Antibody recognition of an Efquatrovirus transcriptional regulator

The target was a transcriptional regulator from an unclassified Efquatrovirus, possibly a single domain of it. Its site comprised strands bearing hydrophobic and charged side chains, together with neighbouring loops and part of a helix. The binder was an antibody Fv. All structures were predicted, and all outcomes were computed from their interfaces rather than measured.

Target sequence: MHYKWTEKGTDSNKDYHFIMWHEEEYDDVVVRCTYGNGSIGSYSTQKIFSKGEERYIYDELDKMKERLYEWSHK

Starting Fv: VH: EVQLVESGGGLVKPGGSLRLSCAASGFTFDIYSDHWVRQAPGKGLEWVSSISSSFGTTYYADSVKGRFTISRDNSGNSLFLQMNSLRVEDTAVYYCARLTVIFGPESVDRLLGNWGQGTLVTVSS VL: QSVLTQTPSASGTPGQRVTISCSGSRSILGKRSMYWFQQFPGAAPQLLIYRNDKRFSGVPARFSGSKSDTSASLAISGLRSEDEAHYYCAALLGFPSPTVFGGGTKVTVL

Folding the sequences together gives this model.
Amino acid sequence: MHYKWTEKGTDSNKDYHFIMWHEEEYDDVVVRCTYGNGSIGSYSTQKIFSKGEERYIYDELDKMKERLYEWSHK
Amino acid sequence: EVQLVESGGGLVKPGGSLRLSCAASGFTFDIYSDHWVRQAPGKGLEWVSSISSSFGTTYYADSVKGRFTISRDNSGNSLFLQMNSLRVEDTAVYYCARLTVIFGPESVDRLLGNWGQGTLVTVSS
Amino acid sequence: QSVLTQTPSASGTPGQRVTISCSGSRSILGKRSMYWFQQFPGAAPQLLIYRNDKRFSGVPARFSGSKSDTSASLAISGLRSEDEAHYYCAALLGFPSPTVFGGGTKVTVL
Repeated sequence: MHYKWTEKGTDSNKDYHFIMWHEEEYDDVVVRCTYGNGSIGSYSTQKIFSKGEERYIYDELDKMKERLYEWSHK
Repeated sequence: EVQLVESGGGLVKPGGSLRLSCAASGFTFDIYSDHWVRQAPGKGLEWVSSISSSFGTTYYADSVKGRFTISRDNSGNSLFLQMNSLRVEDTAVYYCARLTVIFGPESVDRLLGNWGQGTLVTVSS
Repeated sequence: QSVLTQTPSASGTPGQRVTISCSGSRSILGKRSMYWFQQFPGAAPQLLIYRNDKRFSGVPARFSGSKSDTSASLAISGLRSEDEAHYYCAALLGFPSPTVFGGGTKVTVL
């Protein structure tokens, strides 16, 4: 099951696009975040959360956005 | 070139302690887990302990819980296994191994493809 | 006592096909991806097969894997003398949690 949402970016016409899914084989949560407008120049990062690490997900989403923003402005 | 190199093995008496180290180099992946796997002389492979790269979550085989502690430095370049209250049955070659996570378009691959050459621990009177 | 049970030995002459089996519960084989490792005497294990049937980088095509709900197999076609080694099946019980290994199969080339 995939859960998708979008958060507004600081840059005009750019957003953070999240996809989160549960990988049933190992009971892991995987998150991918893409920063951009869905065209050339988008930046992506991923994280995996093992069983027992789910409590870190929300703080890590903010760190993922920060990393993508910094990366996009190098 | 990716490498894992163990050190710290040796001869120790029962009840003693040893600290194993594993130096990692050449890795560029941000998401991985590190493992200690041991092999008693003439026997098969036995998983001992694991630690995640993201949050340092640790896992231990029942046979070593309370006696062994896995840790990693902040850089992720050194892996350690502190072994206390050693027993004769802990005699083995100890390997460190790194499991890397590879993200595909529709899949996540978990590859335990990087192994050190091992360090021998002998527990004997 | 291993959660994954392997035949302890297998043998063949050069050019033959050798198959190694690995059996276990449906809770593992029915749910987990299987790995296969090769280990030469005095050396560390090397990954051969991941995700049941995928060859790791540099592994010859004569090695192939397969899996059902209760059994996994490694086949070596065109057996060569350099294939003489121990072979281990394995599964992850969780990530990054424990790997379970089979007891190993010694392949002898006659």

Heavy- and light-chain residues carry the prefixes H: and L:, and target residues have none. Numbering runs sequentially along each chain and follows no antibody scheme.

In the starting model, H:Arg110 formed salt bridges with Glu23 and Asp28 and rested against Tyr26. H:Phe103 lay on Val30 and Gln46, and H:Phe55 on Phe49, Glu53, Tyr56 and Glu60. The light chain reached Glu25, Tyr26, Ile48 and Ser50. Each variant was built on the running best, initially this design, and compared with it.

H:G104L + L:R32K + L:S33V + L:L92F left the ranking about level and was not kept. In CDR-L1, the new lysine and valine gave up hydrogen bonds to Glu25, while L:Phe92 in CDR-L3 met Tyr26 as the leucine had. A backbone hydrogen bond from H:Leu104 in CDR-H3 to Arg32 and a salt bridge from L:Arg51 to Glu25 may have compensated.

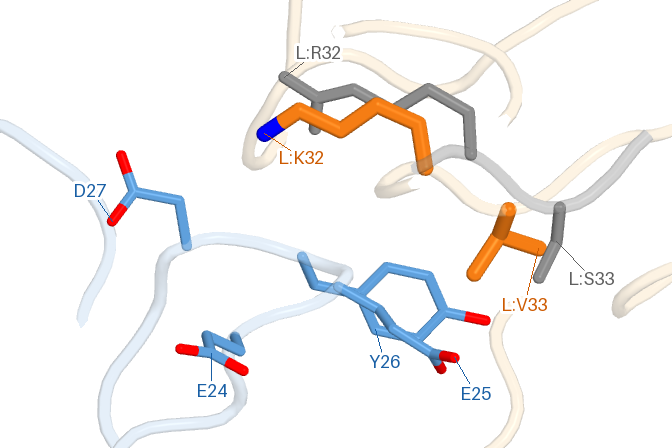
L:R32K and L:S33V are shown near Glu24, Glu25, Tyr26 and Asp27, with old side chains gray, new ones orange and target residues blue. Here and below, any dashes link polar atoms that lie close in one sampled model; a bond that most other predictions lack is treated as absent in the text.

H:S52R + H:F103K + H:P105E + L:P96L ranked worse. The variant could not be placed reliably, so its contacts were unknown. It removed a CDR-H2 serine that hydrogen-bonded to Glu53 and put a charge where a CDR-H3 ring had covered Val30, either of which could have been costly.

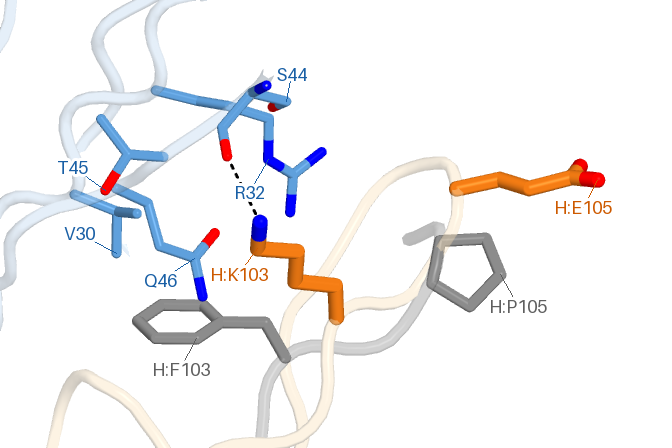
H:F103K and H:P105E appear with Val30, Arg32 and Gln46.

H:T57Y + H:R110E + L:S33W + L:G94W was predicted to destabilize the complex, and no dependable binding geometry emerged. Glutamate at H:110 in CDR-H3 would probably repel Glu23 and Asp28. Bulky rings also replaced the small hydroxyl side chains that had bonded to Glu53 and Glu25.

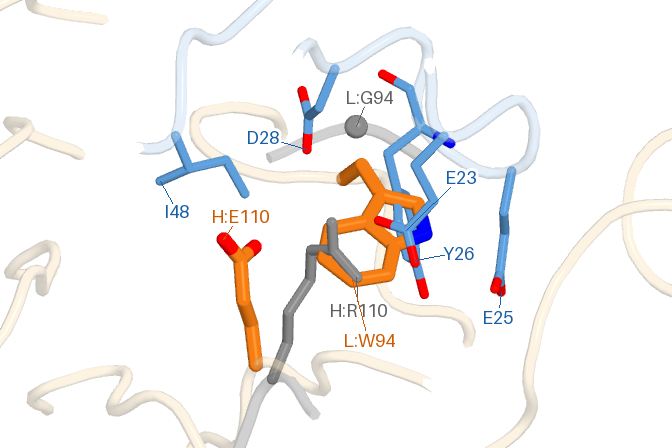
H:R110E and L:G94W are overlaid on the earlier pose near Glu23, Tyr26 and Asp28.

For L:K31Y + L:S33D + L:F95H, the predicted effect was negative, again with an uncertain pose. Aspartate would set a negative charge beside Glu25, the serine's former partner, and histidine in CDR-L3 would offer Ile48 a more polar ring than phenylalanine had.

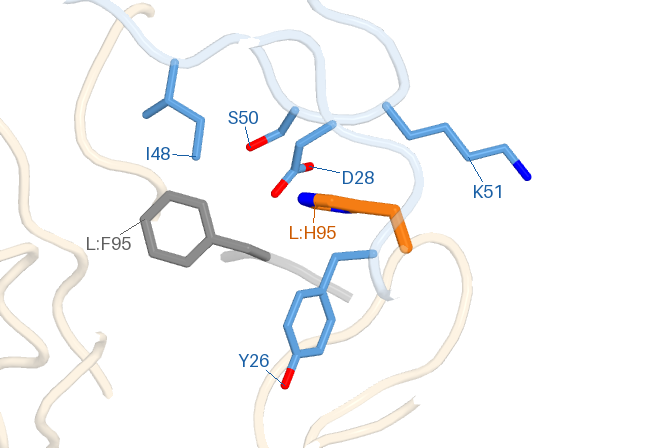
L:F95H is superimposed on the earlier pose beside Asp28, Ile48 and Ser50.

H:S54Y + L:R32H + L:S33N + L:G94S was predicted to bind more weakly. H:Ser54 and L:Gly94 had only grazed the target, whereas L:Arg32 and L:Ser33 had hydrogen-bonded to Glu25. Disruption there was plausible, but the model was too uncertain to show it.

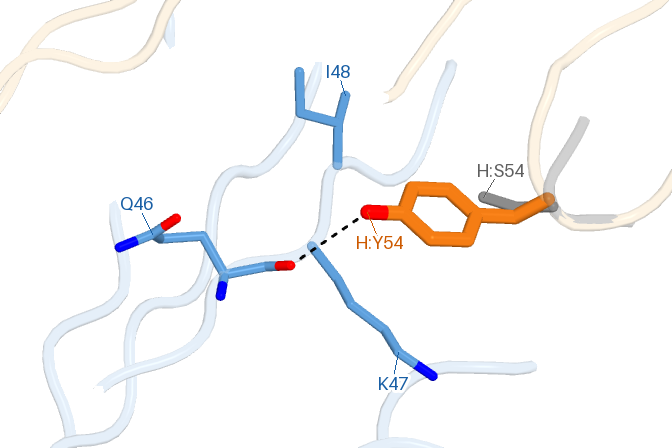
H:S54Y is shown with Gln46, Lys47 and Ile48.

H:I31D + H:S54R + H:T57S + L:P96I ranked far better and became the running best. In CDR-H1, H:Asp31 kept the isoleucine's contact with Ile48, while packing on Lys47 passed to H:Arg54 in CDR-H2 and to H:Phe103. The arginine brought like charges together, which the new aspartate may have eased. H:Ser57 preserved the hydrogen bond to Glu53, and L:Ile96 settled against Ser50, which the proline had only brushed. Elsewhere, H:Val108 gained packing on Val30 and L:Phe95 a backbone hydrogen bond to Asp28. No single mutation could be credited.

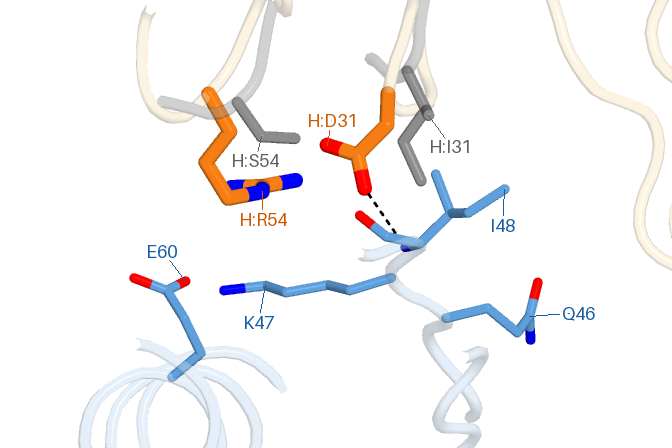
H:I31D and H:S54R appear with Gln46, Lys47, Ile48 and Glu60.

H:Y59N + H:P105V + H:V108P + L:S33Y had a roughly neutral predicted effect and was set aside. CDR-H3 lost backbone hydrogen bonds to Arg32 and Glu23, although H:Ser107 now bonded to Glu23. L:Tyr33 exchanged the serine's hydrogen bonds for packing on Glu25 and Tyr26, and position H:59 stayed off the interface. Gains and losses apparently balanced.

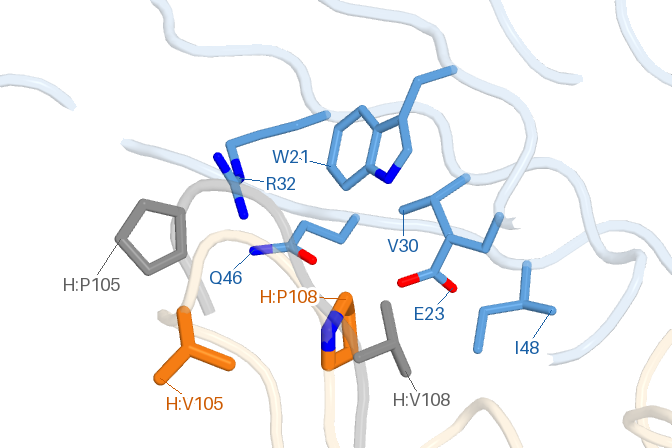
H:V108P and H:P105V are drawn with Trp21, Glu23, Val30 and Arg32.

With H:R54Q + H:F103L + H:E106I + L:F95N, the Fv was predicted to bind more weakly. H:Phe103 had spanned Val30, Gln46, Lys47 and Ile48, but leucine retained only Gln46. H:Gln54 scarcely reached Lys47, and H:Ile106 made only glancing contacts. L:Asn95 hydrogen-bonded to Ser50 but no longer covered Ile48. Thinner packing across the strands was the likely cost.

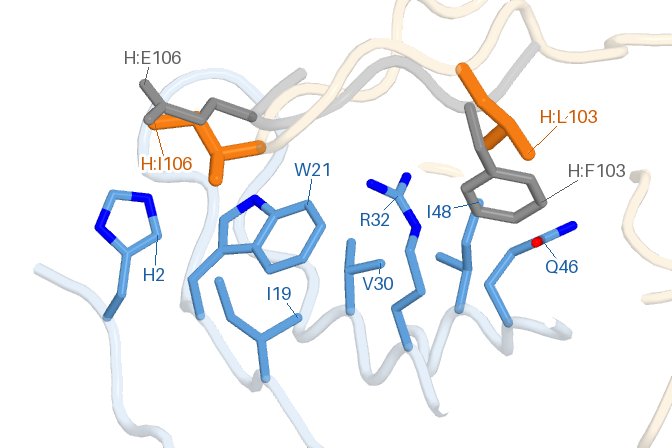
H:F103L and H:E106I are shown among Ile19, Trp21, Val30, Gln46 and Ile48.

L:K31R ranked far worse and yielded no trustworthy pose. The CDR-L1 lysine had only skimmed Glu25, and arginine conserved its charge, so the contacts did not explain the result.

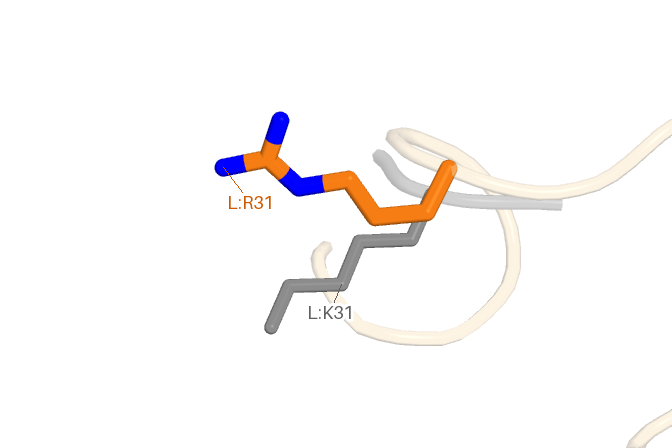
L:K31R is overlaid on the earlier pose, with no target residue near enough to draw.

H:D31P + H:Y59R + L:L93S was predicted to destabilize the complex greatly. Proline largely withdrew from Ile48, while L:Ser93 remained as marginal as the leucine. H:Arg59 in CDR-H2 gained a hydrogen bond to the Lys51 backbone. Losing the aspartate or constraining CDR-H1 may have outweighed that gain.

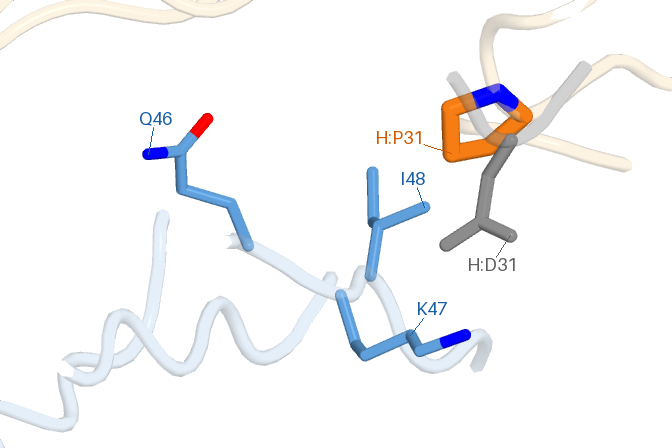
H:D31P appears beside Gln46, Lys47 and Ile48.

H:G104L + H:E106L + L:P98G was predicted to bind more tightly and became the running best. In CDR-H3, H:Glu106 had hardly met Trp21, whereas leucine packed against Ile19 and Trp21 and made a backbone hydrogen bond to the latter. Contacts at the other mutated positions were unchanged. A nonpolar side chain on this hydrophobic patch was thus the likeliest explanation, though it was not tested alone.

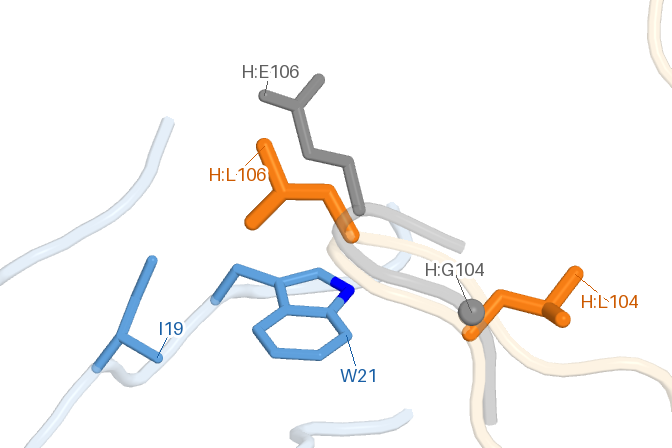
H:E106L and H:G104L are shown with Ile19 and Trp21.

The predicted effect of H:D31Y was strongly negative. Tyrosine hydrogen-bonded to Lys47 and lay against it and Ile48, but H:Arg54 lost its own packing on Lys47. This single mutation suggested that a small acidic residue suited these basic surroundings better than a ring that made more direct contact.

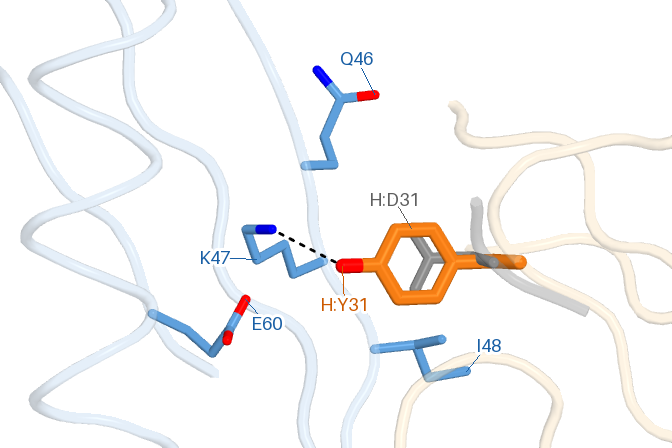
H:D31Y is drawn with Gln46, Lys47, Ile48 and Glu60.

H:R54W + H:S57H + L:I96Y ranked far worse. The aromatic replacements kept their respective partners, Lys47, Glu53 and Ser50. However, H:Ser52 lost its hydrogen bond to Glu53, H:Phe103 left Lys47, and L:Phe95 lost its backbone bond to Asp28. The rings may have shifted the interface in a way that new contacts with Ile48 and Tyr26 could not repay.

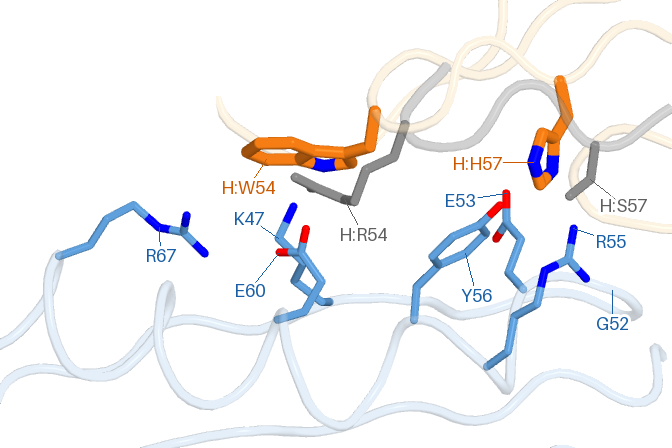
H:R54W and H:S57H appear near Lys47, Glu53, Tyr56 and Glu60.

H:S57G + H:F103Y + H:R110K + L:F95Y was predicted to destabilize the complex. Both tyrosines preserved the aromatic packing, and H:Tyr103 added a hydrogen bond to the Ile48 backbone. The penalty more probably arose elsewhere: glycine lost the hydrogen bond to Glu53, and lysine, lacking arginine's broad guanidinium group, held Asp28 but not Glu23 or Tyr26.

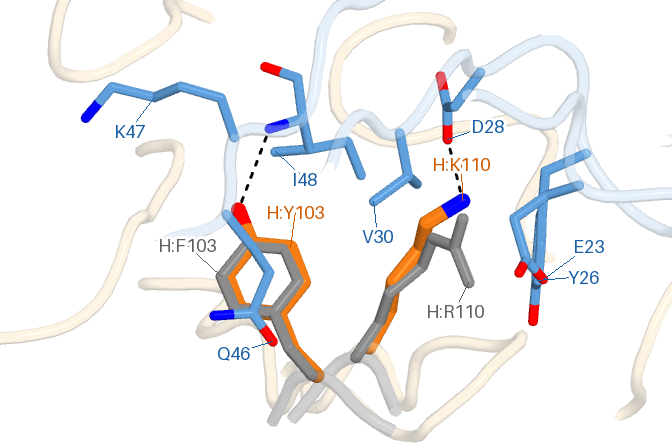
H:F103Y and H:R110K are shown with Glu23, Tyr26, Asp28, Val30 and Ile48.

H:D31S + H:S57F + L:L92V was predicted to bind far more weakly. H:Ser31 loosened the contact with Ile48, and H:Phe57 lay on Gly52, Glu53 and Tyr56 without the serine's hydrogen bond. L:Val92 gained a backbone bond to Tyr26, but those from H:Val108 to Glu23 and L:Phe95 to Asp28 disappeared, suggesting a disturbance well beyond the mutated sites.

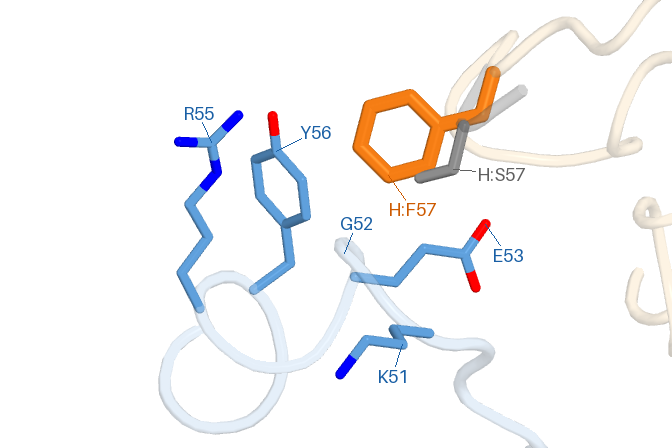
H:S57F is drawn beside Gly52, Glu53 and Tyr56.

H:R110D had a strongly negative predicted effect and left the pose unresolved. It removed the salt bridges to Glu23 and Asp28 and presumably confronted them with another carboxylate. This isolated the cost of a charge reversal previously tried only in combination.

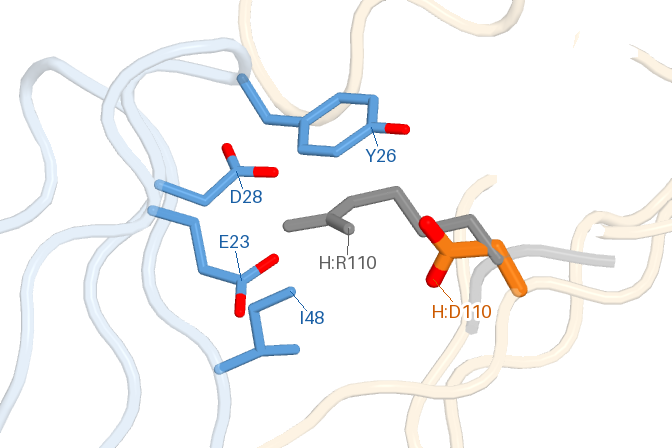
H:R110D is superimposed on the earlier pose near Glu23, Tyr26, Asp28 and Ile48.

H:F29D was predicted to stabilize the complex and was retained. Neither residue at this CDR-H1 position contacted the target consistently, so the contacts offered no explanation. An indirect effect on loop shape or electrostatics was possible.

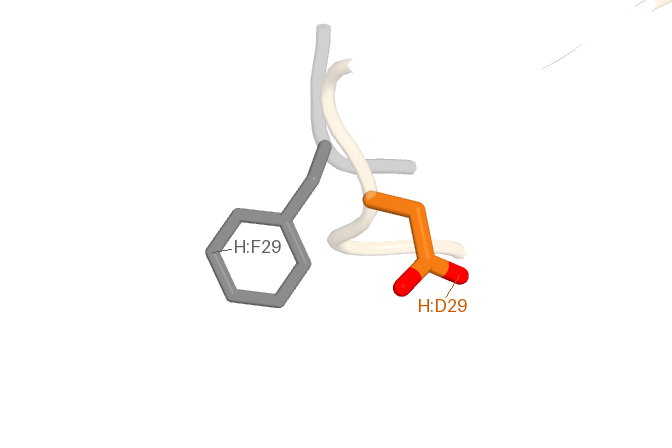
H:F29D is shown with no target residue close enough to include.

The overall best design carried H:F29D + H:I31D + H:S54R + H:T57S + H:G104L + H:E106L + L:P96I + L:P98G. It ranked far better than the start, and its interface was predicted with confidence.

Final Fv: VH: EVQLVESGGGLVKPGGSLRLSCAASGFTDDDYSDHWVRQAPGKGLEWVSSISSRFGSTYYADSVKGRFTISRDNSGNSLFLQMNSLRVEDTAVYYCARLTVIFLPLSVDRLLGNWGQGTLVTVSS VL: QSVLTQTPSASGTPGQRVTISCSGSRSILGKRSMYWFQQFPGAAPQLLIYRNDKRFSGVPARFSGSKSDTSASLAISGLRSEDEAHYYCAALLGFISGTVFGGGTKVTVL

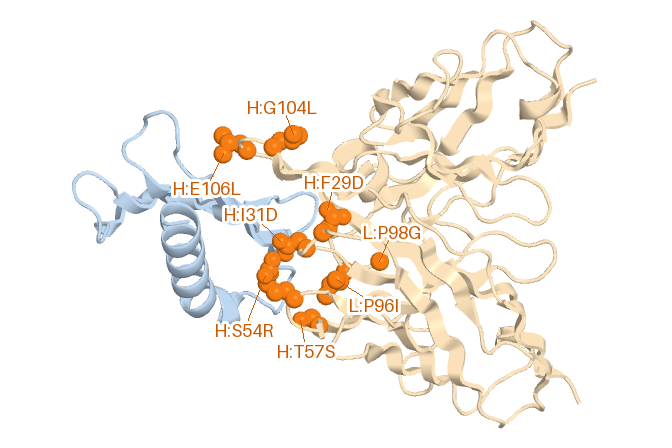
The whole complex shows the target in pale blue and the binder in pale orange, with side chains that differ from the start as orange spheres.

For this target, the predictions favored arginine at H:110 against Glu23 and Asp28, and aspartate at H:31 beside Ile48, both supported by single mutations. Combined mutations pointed to hydrophobic cover for the strands: an aromatic ring at H:103 across Val30 and Gln46 to Ile48, another at L:95 on Ile48, and leucine at H:106 by Ile19 and Trp21. Around these, the favored models kept H:Arg54 on Lys47, H:Phe55 against the helix, L:Ile96 on Ser50, and small hydroxyl side chains at H:52 and H:57 for Glu53 and at L:33 for Glu25. The predictions disfavored acidic residues at H:110, tyrosine at H:31 and, for unclear reasons, arginine at L:31. Less directly, they argued against proline or serine at H:31, loss of the rings at H:103 and L:95, and aromatic bulk at H:54 or H:57.